Mutating a minibinder against a DUF393 domain-containing protein

The target is a DUF393 domain-containing protein from Thermoprotei.

Target sequence: MRSVLEVEVKDPAVIETLRSINSPTLFYDNYCRLCYRFAKAIWKLSRGRIAVVGMYSKEAGWLRSLMDLKTFSSVSWFVVPGKDIIYGGRSSIIPIVKEILIGLVKGGGNEFKDPMPTTCSEILPCGGIKGFIYRTIHILIKSHKVKLLYH

Starting binder sequence: DGGKMKELSKLIDEIIGYMSEAMRIEKEMKEADEDDYDYLESLFEEVEKKLYRKLDEFFRVYDKLESKKMKREIIIELLAKMAKAVAAAL

Predicted starting complex, target first:
Amino acid sequence: MRSVLEVEVKDPAVIETLRSINSPTLFYDNYCRLCYRFAKAIWKLSRGRIAVVGMYSKEAGWLRSLMDLKTFSSVSWFVVPGKDIIYGGRSSIIPIVKEILIGLVKGGGNEFKDPMPTTCSEILPCGGIKGFIYRTIHILIKSHKVKLLYH
Amino acid sequence: DGGKMKELSKLIDEIIGYMSEAMRIEKEMKEADEDDYDYLESLFEEVEKKLYRKLDEFFRVYDKLESKKMKREIIIELLAKMAKAVAAAL
């Protein structure tokens, strides 16, 4: 099931991490300047409700461990506390919009301190309106859901 | 620039067509059995290649526009049509 993946989570450290997530969290490509700007905009629109984490940071190591690198690197990911589904790419749009709307009412305490990346992925154009269009299309033509199976 | 704008509008429609086709194939992959999945994946990759080639063509013509106003207008058209296509695919 390459577009919908069921993953059995047995590692107690990963289960503990999943249970400790208290905020909806967007995992974005932290080597992509445009992805950084997109993540910052989402965090701001949600008034700090949506946390943002770099996909290739130490904090995202548990998420990287759940799937193969090709799948993981193909899209951004969105995690909602209490849900057993992790959303990738286009499938994350509705959950993100819902959490933005909740954040407009409730706010949140998440800070956005990530530095703007100085490098760029070399697969697609990386700058200006051209880079924005290419990267937006790249993310949105794909849709993944990862169903977590754990106790 | 009038001729270029007509060409750019046609390229936008082709880009949106490839985007919509890619998203349709991707949805079919979700329901496919293993026999069909590899075939659908190869179709998706073929459409994706055509999509990026068409984007390259678009930006080659776009870069030749002299008017900043026309550049803004055509990008707004592209973004609006992209948003419509994505909304339809949700």
């Amino acid at each position: 099931m390459r577009s919908v993946l069921e993953v059995e989570v047995k590692d107690p450290a990963v289960i503990e991490t999943l249970r400790s997530i208290n905020s909806p969290t967007l995992f974005y490509d932290n080597y992509c300047r445009l992805c950084y700007r997109f993540a910052k905009a989402i965090w701001k629109l949600s008034r700090g409700r949506i946390a943002v984490v770099g996909m290739y940071s130490k904090e995202a190591g548990w998420l990287r461990s759940l799937m193969d690198l090709k799948t993981f690197s193909s899209v951004s990911w969105f995690v909602v506390p209490g849900k057993d589904i992790i959303y990738g790419g286009r499938s994350s749009i509705i959950p993100i919009v819902k959490e933005i709307l909740i954040g407009l009412v409730k706010g949140g305490g998440n800070e956005f301190k990530d530095p703007m990346p100085t490098t760029c992925s070399e697969i697609l154009p990386c700058g200006g309106i051209k880079g924005f269009i290419y990267r937006t299309i790249h993310i949105l033509i794909k849709s993944h859901k990862v169903k977590l199976l754990y106790h | 620039d009038g001729g270029k704008m007509k060409e750019l509008s046609k390229l936008i429609d082709e880009i949106i067509g490839y985007m919509s086709e890619a998203m349709r194939i991707e949805k079919e992959m979700k329901e496919a059995d293993e026999d069909d999945y590899d075939y659908l994946e190869s179709l998706f990759e073929e459409v994706e290649k055509k999509l990026y080639r068409k984007l390259d063509e678009f930006f080659r013509v776009y870069d030749k526009l002299e008017s900043k106003k026309m550049k803004r207008e055509i990008i707004i058209e592209l973004l609006a049509k992209m948003a419509k296509a994505v909304a339809a695919a949700l």

Every structure and binding effect described here is a computational prediction, not a measurement.

The first step changes binder Leu51 to Ala and Ala89 to Gln. This variant is predicted to bind the target worse. Leu51, in helix 2, rests against target Ile137 and Ile141, whereas neither Ala51 nor Gln89 holds a steady contact. Lost hydrophobic packing is a likely cause, although the two mutations are not tested separately. The starting design is retained.

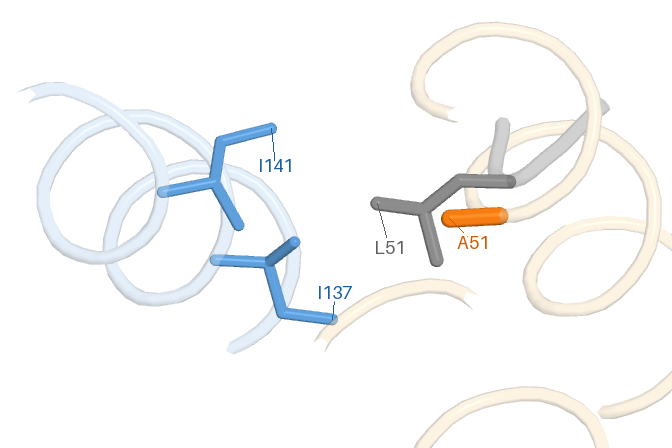
Binder Leu51 to Ala, with the old side chain in gray, the new one in orange, and target Ile137 and Ile141 in blue. Only one of the repeated predictions is pictured each time, with dashes for its possible hydrogen bonds; the text goes by what most predictions agree on, which may be fewer bonds.

For Glu26 to Phe, in helix 1, the computed verdict on binding is unfavorable. The glutamate forms a salt bridge with target Arg90 and a hydrogen bond to the backbone of Ser143. Phenylalanine trades these for contact with target Ser3, Lys142, Ser143 and His144, which apparently does not make up for depriving Arg90 of its charged partner.

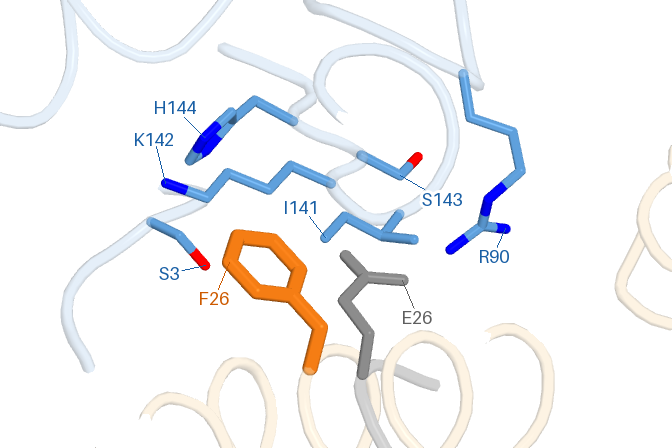
Binder Glu26 to Phe, with target Ser3, Arg90 and Ile141 through His144.

Changing Lys27 to Asp and Lys30 to Gly is expected to strengthen binding. Lys27 only grazes target Arg90, a residue of like charge, while Asp27 forms a salt bridge with it. Binder Glu26 gives up its own bridge and settles against target Lys142, and Gly30 retains little of the lysine's contact with target Ser3. The better charge match plausibly helps, but the credit belongs to the pair. Both mutations are carried forward.

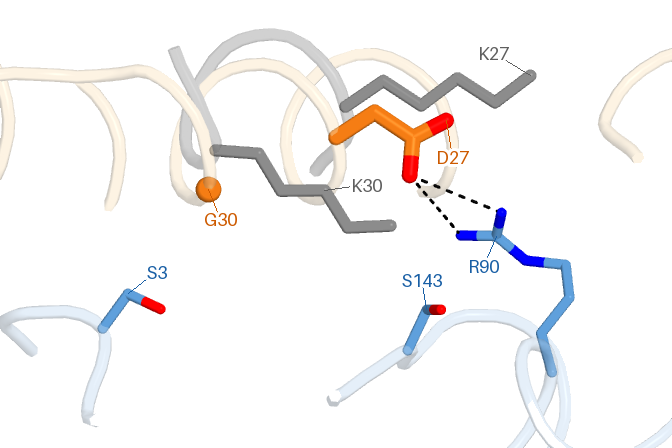
Binder Lys27 to Asp and Lys30 to Gly, with target Ser3, Arg90 and Ser143.

Modelled on this new background, Glu26 to Lys with Ile75 to Leu makes little difference to binding. Lys26 still touches target Lys142 but loses the hydrogen bond to Ser143, while Leu75 in helix 3 meets target Ile129 as isoleucine does. New salt bridges, from binder Glu45 and Glu48 to target Lys70 and Lys142 respectively, may offset the lost bond and some lost packing along helix 3. Neither mutation is kept.

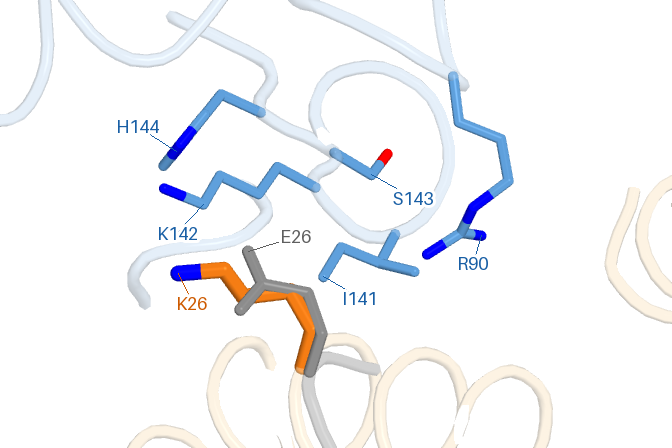
Binder Glu26 to Lys, with target Arg90 and Ile141 through His144.

The variant with Glu45 to Arg and Phe59 to Leu, both in helix 2, is predicted to bind worse than the best design so far. Arg45 places a positive charge beside target Lys70. Phe59 spans target Lys130, Ile133 and Tyr134, but the smaller leucine misses Ile133. Repulsion, reduced packing or both could be responsible.

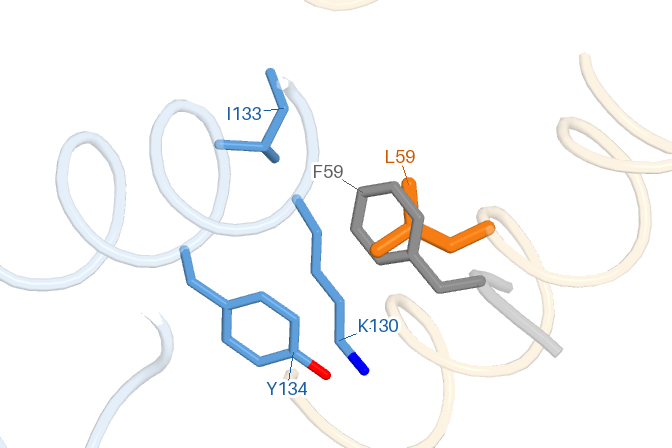
Binder Phe59 to Leu, with target Lys130, Ile133 and Tyr134.

The next step repeats Glu26 to Phe, now alongside Asp27 and Gly30. The computed verdict on binding is strongly favorable. The ring again lies against target Ser3, Lys142, Ser143 and His144. Binder Asp27 and Glu31 also gain contact with target Met1, and binder Val86 with target Arg90.

The same mutation thus has opposite effects in two backgrounds. A reasonable inference is that, with Asp27 pairing with target Arg90, replacing Glu26 no longer costs a salt bridge. Gly30 may also leave more room for the ring. Phe26 joins the best design so far.

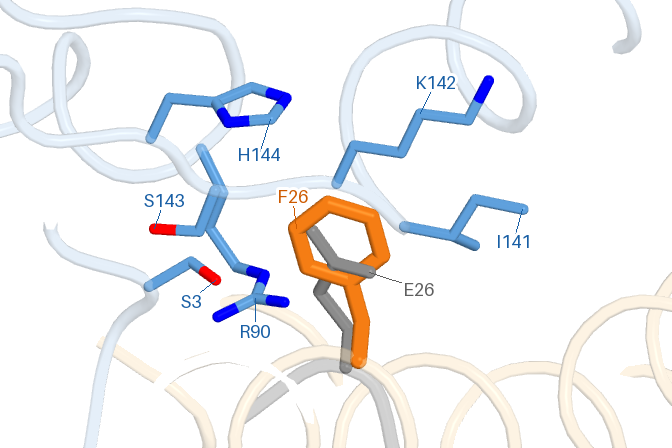
Binder Glu26 to Phe, with target Ser3, Arg90 and Ile141 through His144.

Changing Met23 to Leu and Glu41 to Gln is expected to weaken binding greatly. Leu23, in helix 1, touches target Arg90 and Ile141 just as methionine does, and position 41 in helix 2 stays at the margin of the interface. Binder Asp27 and Glu31 lose target Met1, and binder Leu51 loses target Ile141, but contacts at the mutated sites do not explain so large a drop.

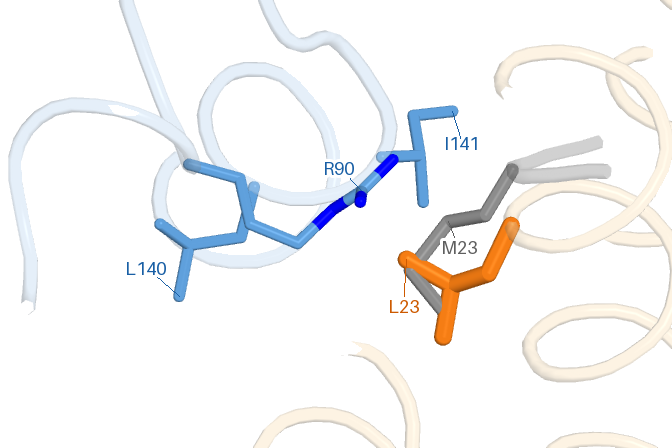
Binder Met23 to Leu, with target Arg90, Leu140 and Ile141.

When Glu31 to Leu is modelled, binding looks about the same. The glutamate, in helix 1, touches target Met1, while leucine finds no steady partner. That contact therefore seems dispensable on its own. The design keeps Glu31.

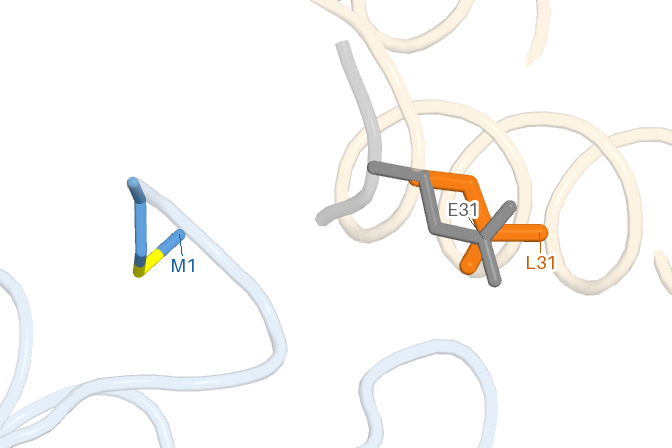
Binder Glu31 to Leu, with target Met1.

The variant with Phe26 to Arg and Gly30 to Asp is predicted to bind far worse. Arg26 hydrogen bonds to the backbone of target Ser143, and Asp30 makes a backbone hydrogen bond with target Ser3. However, the ring's broad packing disappears, as do the contacts of binder Asp27 and Glu31 with target Met1. Hydrogen bonds must compete with water, and here they may be a poor exchange for buried surface.

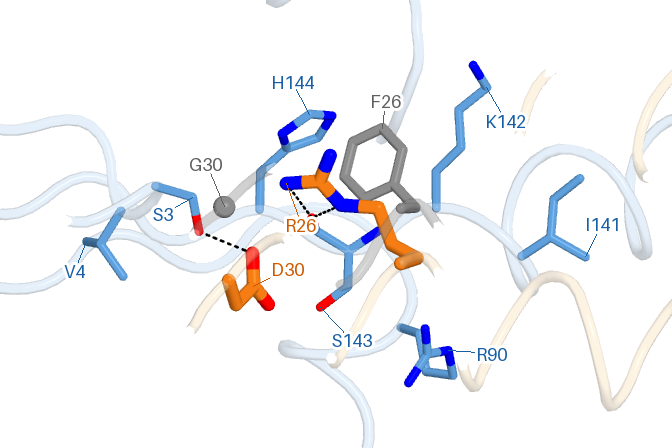
Binder Phe26 to Arg and Gly30 to Asp, with target Ser3, Val4, Arg90 and Ile141 through His144.

For Phe26 to Gln alone, the computed effect on binding is unfavorable. Glutamine keeps contact with target Lys142 but lets go of Ser3, Ser143 and His144. This single mutation suggests that a broad, flat ring suits these mostly strand residues better than a flexible amide does.

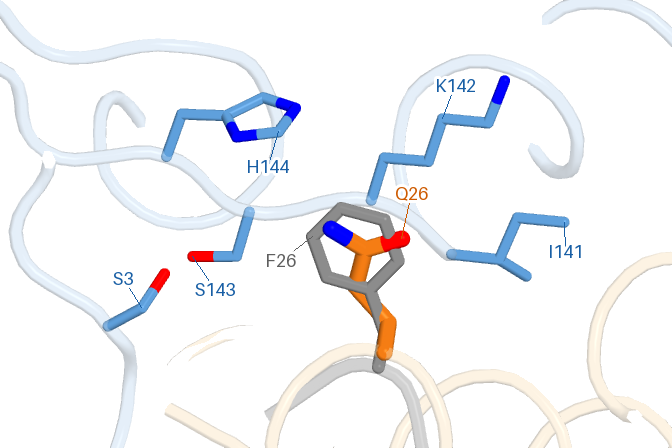
Binder Phe26 to Gln, with target Ser3 and Ile141 through His144.

Changing Met23 to Glu and Phe26 to Glu is expected to weaken binding sharply. Glu23 stays against target Ile141 but loses Arg90, despite their opposite charges. Glu26 only skims the target from Ile141 to His144. Carboxylates are costly to remove from water, and these form no salt bridge with the target to repay that cost, which may explain the result.

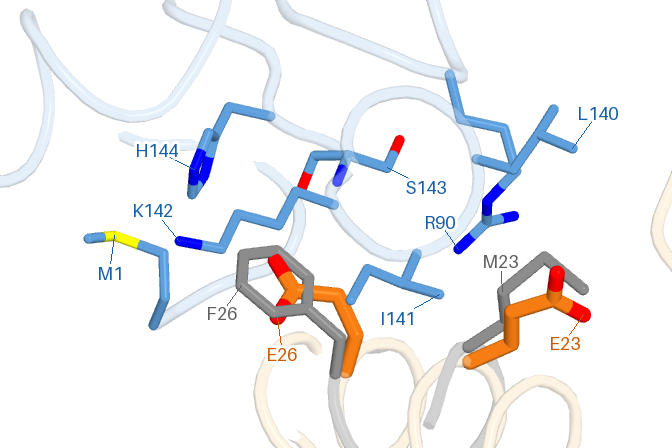
Binder Met23 to Glu and Phe26 to Glu, with target Met1, Arg90 and Leu140 through His144.

Modelling Phe44 to His, in helix 2, points to weaker binding. Phenylalanine covers target Ile141 and Lys142, whereas histidine reaches only Ile141, and binder Leu51 loses its own contact with that isoleucine. The smaller, more polar ring probably seals this hydrophobic patch less well.

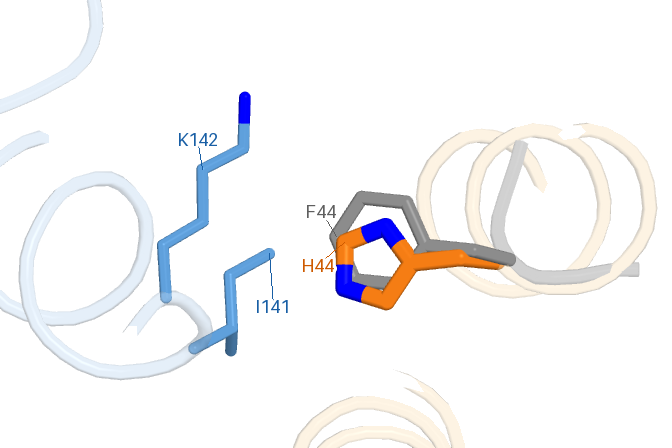
Binder Phe44 to His, with target Ile141 and Lys142.

The Val86 to Gln variant is predicted to bind far worse. Valine, in helix 3, sits against target Arg90 and Leu140. Glutamine keeps both and adds target Ile93, so touching more residues is not necessarily a benefit. Its polar amide is probably ill suited to these hydrophobic neighbors. Contacts also shift elsewhere, with binder Met19 moving from target Ile137 to Leu140.

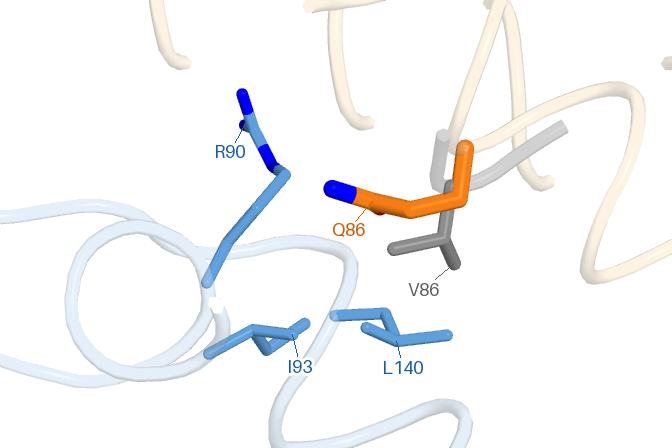
Binder Val86 to Gln, with target Arg90, Ile93 and Leu140.

For Met23 to Asn, the computed verdict on binding is unfavorable. Asparagine stays against target Arg90 and even hydrogen bonds to it, but no longer reaches target Ile141. The new bond appears to be worth less than the fit of methionine's longer, nonpolar side chain.

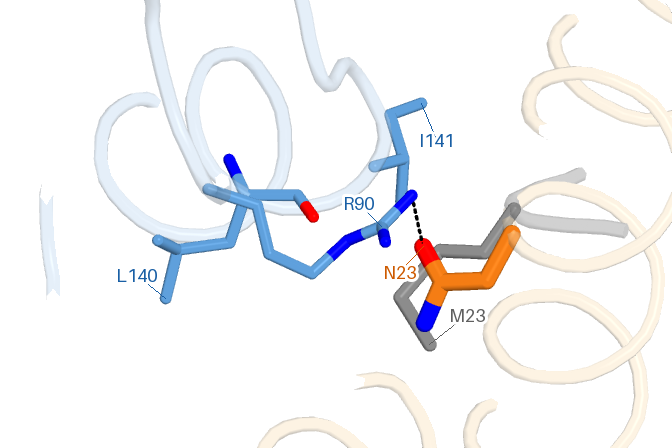
Binder Met23 to Asn, with target Arg90, Leu140 and Ile141.

Changing Ala22 to Ile and Met23 to Ile is expected to weaken binding greatly. Ile22 touches target Ile141 as alanine does, but Ile23 only brushes target Arg90, Leu140 and Ile141, and binder Phe26 loses target Ser3. Adjacent branched side chains may fit poorly where a small residue and a flexible one fit well, although their separate effects are unknown.

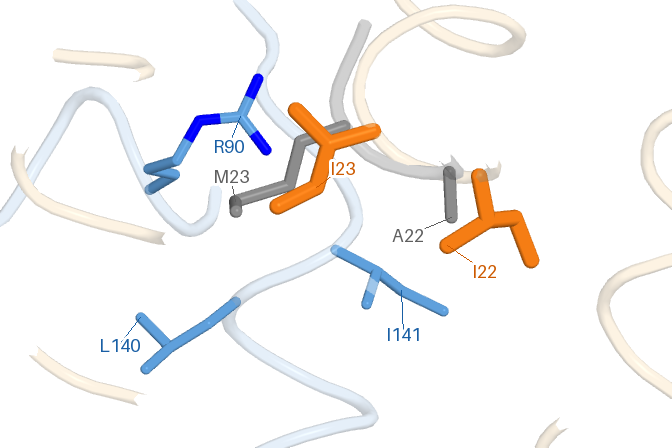
Binder Ala22 to Ile and Met23 to Ile, with target Arg90, Leu140 and Ile141.

When Phe26 to Asp is modelled, binding looks weaker. Aspartate forms a salt bridge with target Arg90, touches Lys142, and makes hydrogen bonds involving the backbone with Ser3 and Ser143. It gives up the ring's wider packing, however, and binder Asp27 and Glu31 lose target Met1. With Asp27 already available to Arg90, a second acid probably adds too little to compensate.

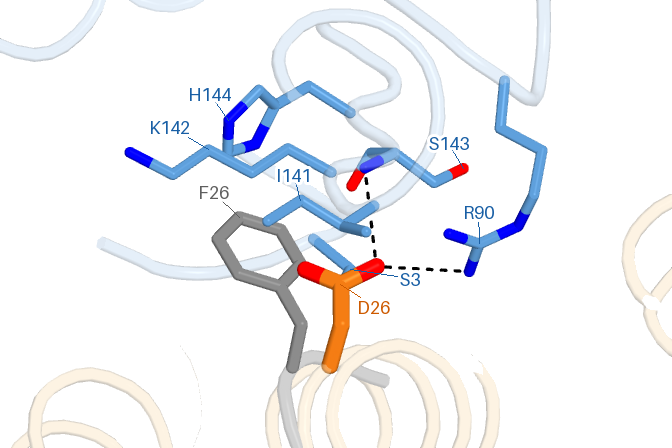
Binder Phe26 to Asp, with target Ser3, Arg90 and Ile141 through His144.

The best design overall carries Glu26 to Phe, Lys27 to Asp and Lys30 to Gly. It is predicted to bind far better than the starting design, and its interface is modelled with confidence.

Final binder sequence: DGGKMKELSKLIDEIIGYMSEAMRIFDEMGEADEDDYDYLESLFEEVEKKLYRKLDEFFRVYDKLESKKMKREIIIELLAKMAKAVAAAL

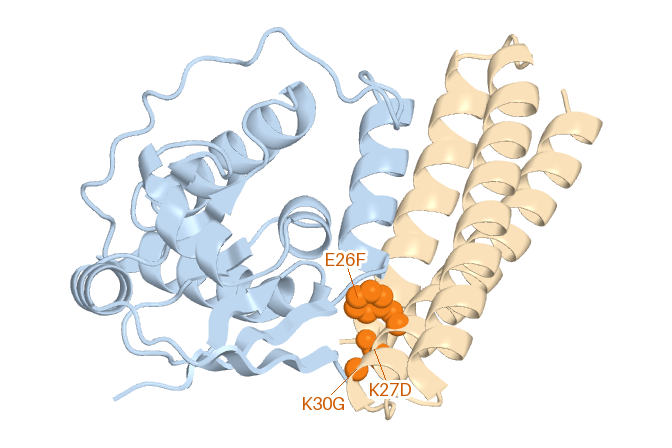
The final complex, with the target in pale blue, the binder in pale orange, and the mutated positions 26, 27 and 30 as orange spheres.

The predictions favor a binder that covers the target's hydrophobic helix, from Ile129 to Ile141, with nonpolar side chains. Binder Met19, Ala22, Met23, Phe44, Leu51 and Leu55 surround target Ile137 and Ile141, while binder Phe59, Ile75, Leu78, Leu79, Met82 and Val86 extend the cover. Binder Tyr52 and Asp56, never varied here, add hydrogen bonds to target His138 and Tyr134 respectively. Single mutations most directly support a flexible methionine at 23, phenylalanine at 44 and a nonpolar residue such as valine at 86.

Beside this patch, the predictions favor an aromatic ring at binder position 26, against target Ser3 and Lys142 through His144, provided it comes with the pairing of an acid at 27, facing target Arg90, and glycine at 30. In that setting they disfavor polar replacements at 23, 26, 44 and 86, even those that add hydrogen bonds. Less certainly, because the evidence comes from paired mutations, they disfavor branched side chains at 22 and 23, smaller ones at 51 and 59, and a positive charge near target Lys70.